# Reading the interface of a minibinder for thiamine-phosphate synthase

The starting design is a 94-residue minibinder that lays its third and fourth helices against thiamine-phosphate synthase from Chloroflexota. All structures and binding changes described here come from computation, and none has been checked by measurement.

Target sequence: MNIEMMNNPILCLVTNGKRTSGRDLGFIVNEAISGGVNMIQFRDKDATEPEKLKMARNLRELAKDRAAFIVNGDVDLAKEIGADGIHFPERQIFDGPIDNLKENFLIGKSVHSFESAAKATSEGMNYLMIGTIFPSASHPNGPVSGTGIIEESHRNIPIPIIGIGGITEANCLQVMKAGAAGIAVIGAISEADSPKRAAHDILEALESSKV

Starting design: SMTERERRKMRTLRKILAEFRELAKELGGGKVDTETFKKRIAEILRKYGIKEDIQQRMASFFKVLADDAAKKGKLQEFLGKFLPVAASFLRMHL

A model of the two together, with the target as the first chain:
């Protein structure tokens, strides 16, 4: 896996085993990729280690040759299943040299300020995920960054930036116009009646912003 | 074994880093300010054919880091990281 995939709009699905509207996560991921998702970030905070490993293996095989498969946080899991990358949550600290991981993995990190974006970049990250960009219905009074943080970061940071948080088909164009390489969603695809159609519509909107 | 293309990339990388090393000495010695440092980074990158948007974004990035480090009294710490970080970015863009 290399950074070259970032030349096209990135549509990332972040998994959440509890946000599937009662459907199998494998079904959700397969439909999302069929609709145009090209990056899967596997995130499972609640599963036992055997359950997590079994699901990660299944999803990794399903994504093979179709979408980049990124493991959230669990470096050992990423190595075990041969993931394409590792994504570090904002508060996670990796004690080892990042350059060793980059020999085999695309490395990303979640950040929420320009200062933390610059720091993560200097630590050797290949891409950043910046959020929360827009309000969500479940957190109408929560802090949001707006697209200004993406614009500032894109202007001053030489690695790809993916926006996350409250992003939908209706507002994703603003994120791309601010200079993002792509966007990440959870429920906008995983809870849609048709994850395939939802992914397709979002990707079409993203592609209308090409420069 | 390395291809001819890969050998050419490594030669270019070494040349850029040699010029960056001299520029870092000038910044650390107070001979240039961070605005000049930024301009010189962009000029060096242009000399070696790096795309315009990468020139500007890399130059801006290192100026932001240098400014922050100078403000915190940590300019030498930044200078120790400058070449390794620059090399990492250049490998992605050469």

On binder helix 3, R57 hydrogen-bonds to the backbone of target H154 and I157, while F61 lies between the target helix carrying A118, T121 and S122 and the loop carrying I157 and P158. Binder M58, S60 and V64 rest against target P158, N156 and F114, respectively. From helix 4, S88 hydrogen-bonds to target K102, and F89 meets target T121, P158 and I159.

Each step makes a mutation in the incumbent, the best binder design so far, and is judged against it.

## Where the helices meet the target loop

The first step is F61->H, replacing the ring that touches target A118, T121, S122, I157 and P158. The result is a large predicted loss, and the starting design stays. The variant cannot be placed on the target with confidence. Histidine is smaller and more polar than phenylalanine, and probably suits this largely nonpolar patch poorly.

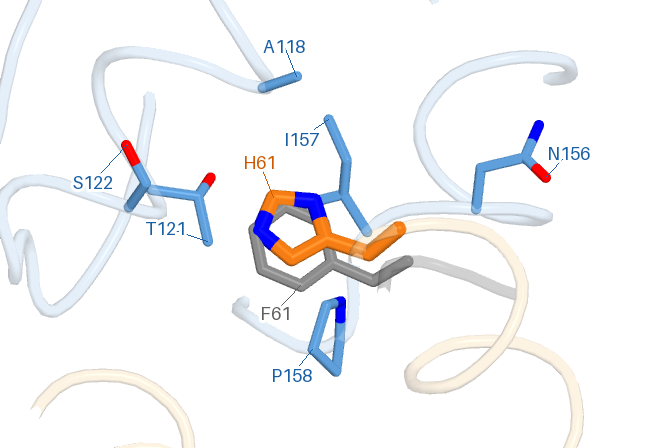
F61->H, with the old side chain in gray, the new one in orange and target residues, including A118, T121 and P158, in blue. Each close-up shows one of several predicted models, with close polar atoms joined by dashes; the text goes by what most predictions agree on, which may be fewer bonds.

R57->K changes the residue that bonds to the backbone of target H154 and I157 and leans on H154 and P158. Predicted binding is far weaker, so arginine remains. No reliable bound structure emerges. Because lysine keeps the positive charge, the likely requirement is arginine's reach and its flat guanidinium group, which can donate hydrogen bonds in several directions.

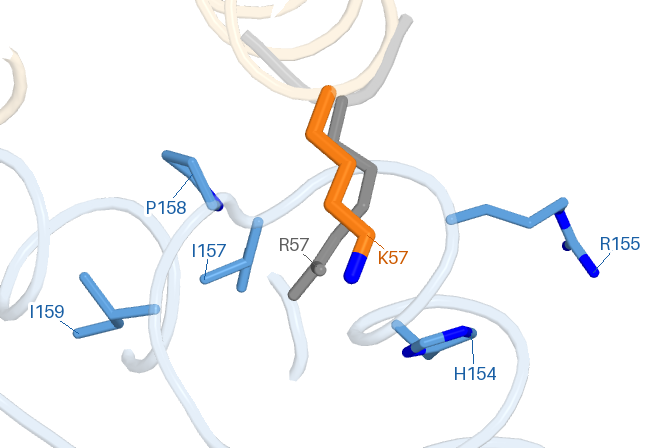
R57->K beside target H154, R155, I157, P158 and I159.

On helix 4, F89->Y adds a hydroxyl to the ring lying against target T121, P158 and I159. Predicted binding is essentially unchanged, and the mutation is not kept. Tyrosine bonds to the backbone of target T121 and M125 and still touches T121 and I159, but it leaves P158, and binder F61 loses target I157. The new hydrogen bonds may merely offset the lost packing.

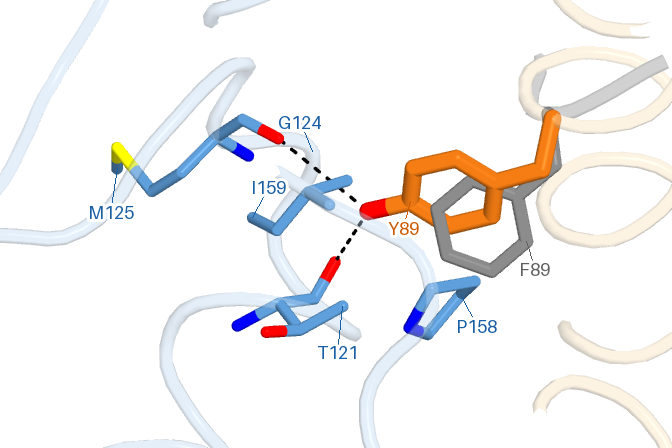
F89->Y among target T121, G124, M125, P158 and I159.

## Along helix 3

S60->N lengthens a small polar side chain that rests against target N156. This is a better predicted binder, and it becomes the incumbent. N60 keeps that contact and adds a hydrogen bond to the backbone of target R155, while binder M92 now meets target I159. The amide plausibly reaches a partner that is too distant for serine.

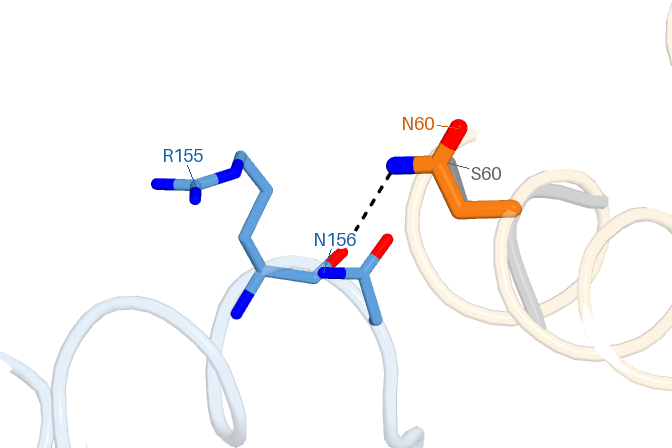
S60->N next to target R155 and N156.

With N60 in place, F61->Q substitutes a flexible amide for the ring touching target A118, T121, S122, N156, I157 and P158. The variant is far inferior by the score and is dropped. Its position on the target is uncertain, but glutamine presumably cannot supply the broad nonpolar face of a phenyl ring.

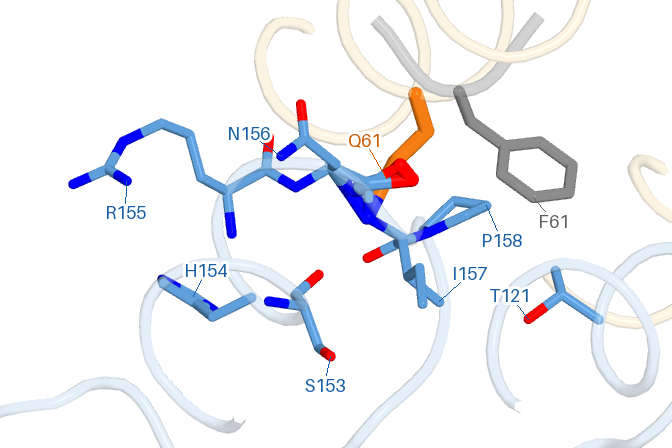
F61->Q with target T121 and the stretch from S153 to P158.

R57->V puts a short, branched hydrocarbon where arginine bonds to the backbone of target H154 and I157 and contacts H154, R155 and P158. The predicted effect is strongly negative, and the incumbent holds. The model finds no convincing way to seat the variant, probably because valine has neither the length nor the side-chain donors to engage that backbone.

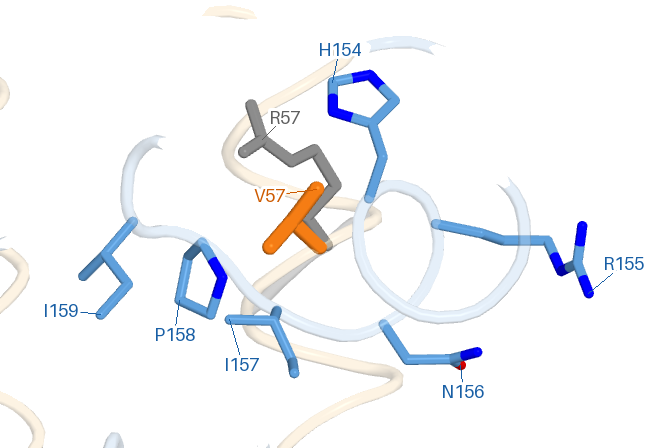
R57->V, overlaid on the incumbent's pose, beside target H154 through I159.

R57->T tries a small hydroxyl-bearing residue in place of the same link to target H154 and I157. A large predicted loss follows, so R57 stays. Again there is no trustworthy complex to inspect. Threonine can donate a hydrogen bond, but it is likely too short to deliver one across this gap.

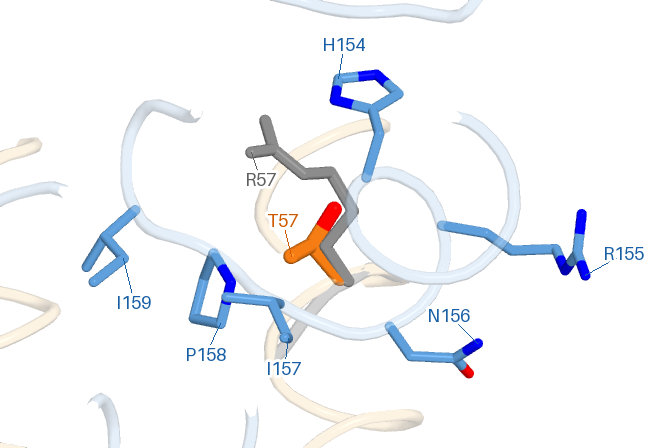
R57->T, overlaid on the incumbent's pose, beside target H154 through I159.

## Around target P158 and S122

Near the end of helix 4, H93->Y alters a residue that hydrogen-bonds to the backbone of target P158. Predicted binding is stronger, and Y93 joins N60 in the incumbent. Tyrosine preserves the bond and also settles against the proline. A ring against proline is a common favorable pairing and may explain the gain, although this contact does not appear in every model with Y93.

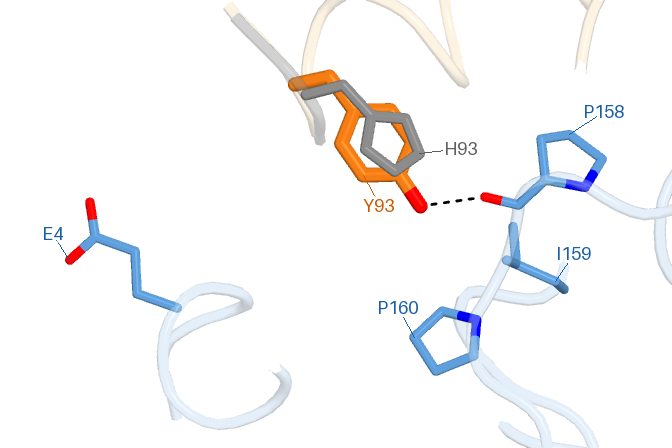
H93->Y near target E4, P158, I159 and P160.

F61->W enlarges the ring that sits among target A118, T121, S122 and N156 through P158. It gives a much poorer predicted binder and is set aside. No dependable binding mode is found. Tryptophan is aromatic and largely hydrophobic, so the trouble is probably shape: its fused rings may be too wide for the space between the target's helix and loop.

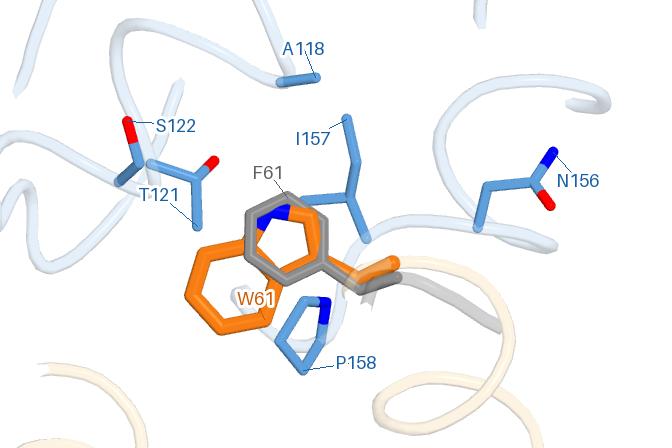
F61->W with target A118, T121, S122, N156, I157 and P158.

V85->I adds a carbon to a helix 4 side chain that only grazes target S122. The outcome is a predicted gain, and I85 is carried forward. Isoleucine makes firmer contact with that serine, apparently closing a small gap while keeping valine's branched, nonpolar character.

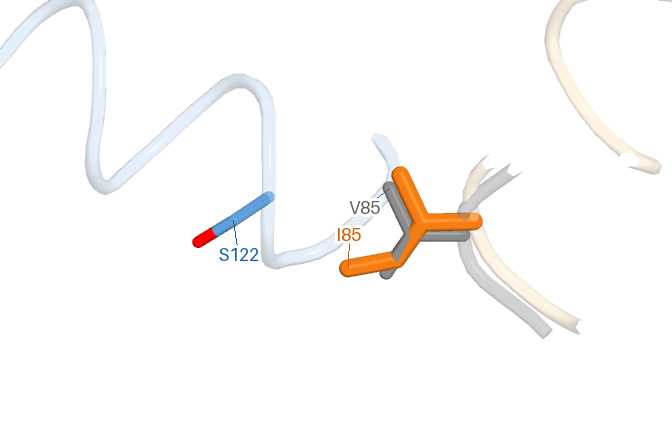
V85->I opposite target S122.

## Polar contacts across the interface

One turn along helix 4, S88->N replaces the serine that hydrogen-bonds to target K102. The two designs are about level by the score, so serine stays. Asparagine loses the bond and only brushes target D99, K102 and G124. This suggests that the original bond contributes little, perhaps because water serves the lysine about as well.

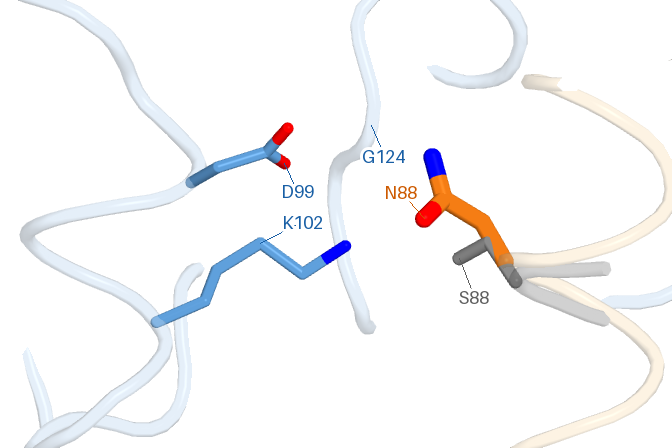
S88->N near target D99, K102 and G124.

R57->V returns, now alongside I85 and Y93, with the arginine still bonded to the backbone of target H154 and I157 and touching H154, R155 and P158. Predicted binding is much weaker, and the incumbent is retained. The variant again lacks a credible placement. The changes on helix 4 seem unable to make up for the arginine's bonds.

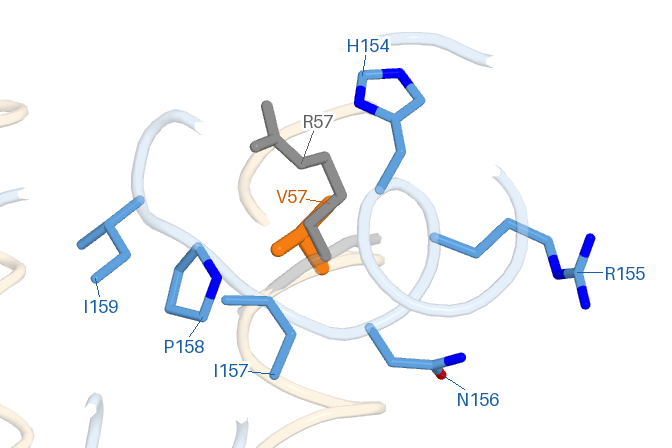
R57->V with the target segment from H154 to I159.

Y93->V shortens the residue that bonds to the backbone of target P158. The predicted effect is negative, and tyrosine keeps its place. Valine makes no lasting contact with the target. Histidine and tyrosine both offer a donor on a projecting ring, so reach and hydrogen bonding probably matter here.

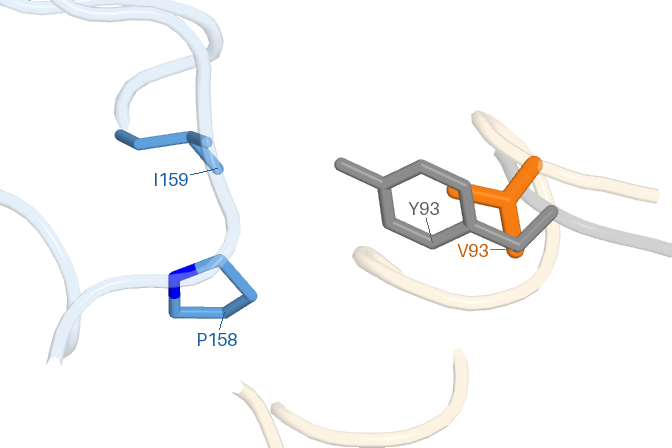
Y93->V beside target P158 and I159.

## From an outlying loop to the central patch

V32->I falls in a binder loop, where valine has no consistent contact with the target. The predicted effect is neutral, and V32 is retained. Isoleucine does not engage the target either, which is presumably why the extra carbon that helps at binder position 85 does nothing evident here.

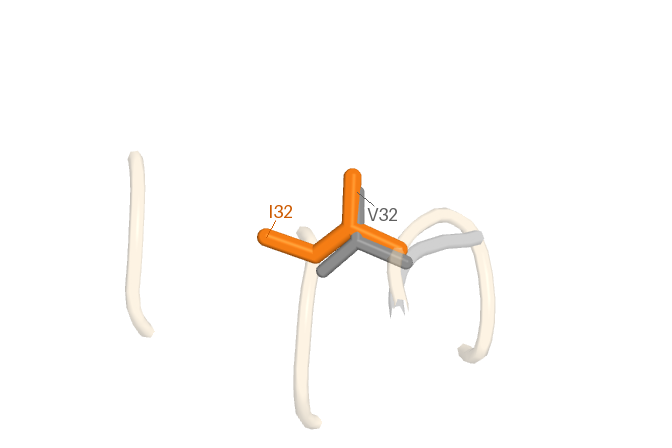
V32->I, with no target residue close enough to be drawn.

F89->L trades the ring against target T121, P158 and I159 for a smaller aliphatic side chain. The variant is superior by the score and takes over as the incumbent. Of those partners, leucine keeps only P158. Binder M92 gains contact with target N126, while binder F61 loses target S122 and N156. The contacts alone do not explain the gain, though leucine may let the helices settle more comfortably.

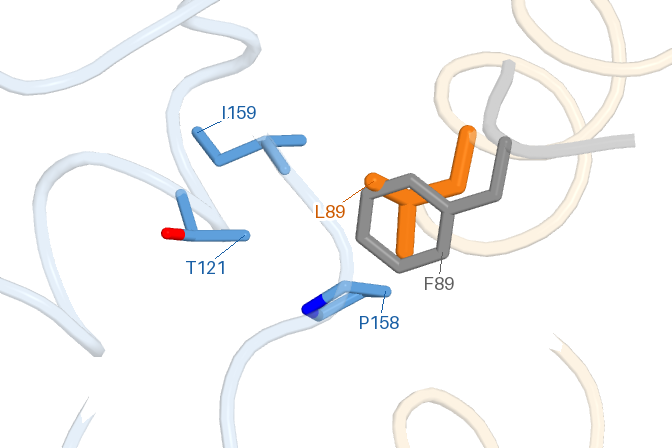
F89->L with target T121, P158 and I159.

F61->Y adds a hydroxyl to a ring that now touches target A118, T121 and P158. Predicted binding is about the same, so phenylalanine stays. Tyrosine keeps those contacts, reaches target N156 and I157, and bonds to the backbone of A118 and S122. Unlike histidine, glutamine and tryptophan, it preserves the lone six-membered ring that seems to fit here. Its new bonds may only repay the cost of taking the hydroxyl out of water.

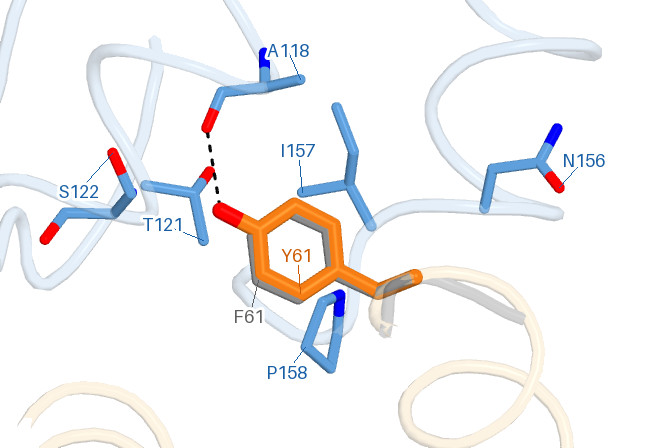
F61->Y among target A118, T121, S122, N156, I157 and P158.

## What this surface asks of a binder

The best design of the series combines S60->N, V85->I, F89->L and H93->Y. It is a far better predicted binder than the start, and its interface is modelled with confidence.

Final design: SMTERERRKMRTLRKILAEFRELAKELGGGKVDTETFKKRIAEILRKYGIKEDIQQRMANFFKVLADDAAKKGKLQEFLGKFLPIAASLLRMYL

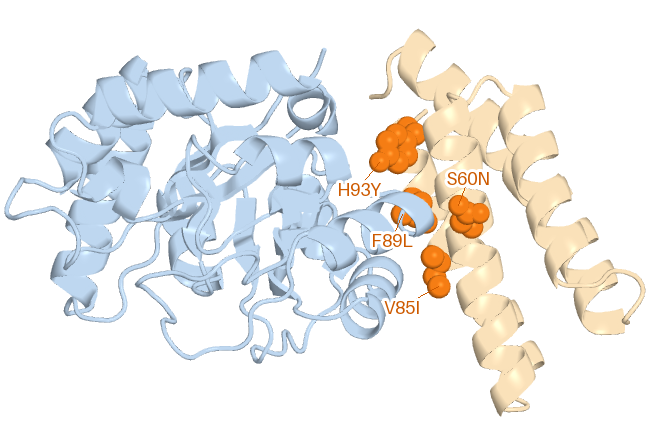
The final complex, with the target in pale blue, the binder in pale orange and side chains that differ from the start as orange spheres.

The predictions favor an interface anchored by binder positions 57 and 61. Position 57 calls for arginine, which in the final model bonds to the backbone of target H154, I157 and I159. Position 61 calls for phenylalanine or tyrosine against target A118, T121 and P158.

Around these anchors, the predictions prefer asparagine at 60 to reach the backbone of target R155, isoleucine at 85 to meet target S122, and leucine at 89 and tyrosine at 93 beside target P158. Binder M58, V64 and M92 add nonpolar contacts but are untested, while the mutations at 32 and 88 make little difference.

The substitutions to avoid, by these predictions, are lysine or short side chains at 57, smaller polar residues or bulky tryptophan at 61, and a short nonpolar residue such as valine at 93. Extra hydrogen bonds alone do not ensure a predicted gain on this surface, where the length and shape of each side chain appear to count at least as much.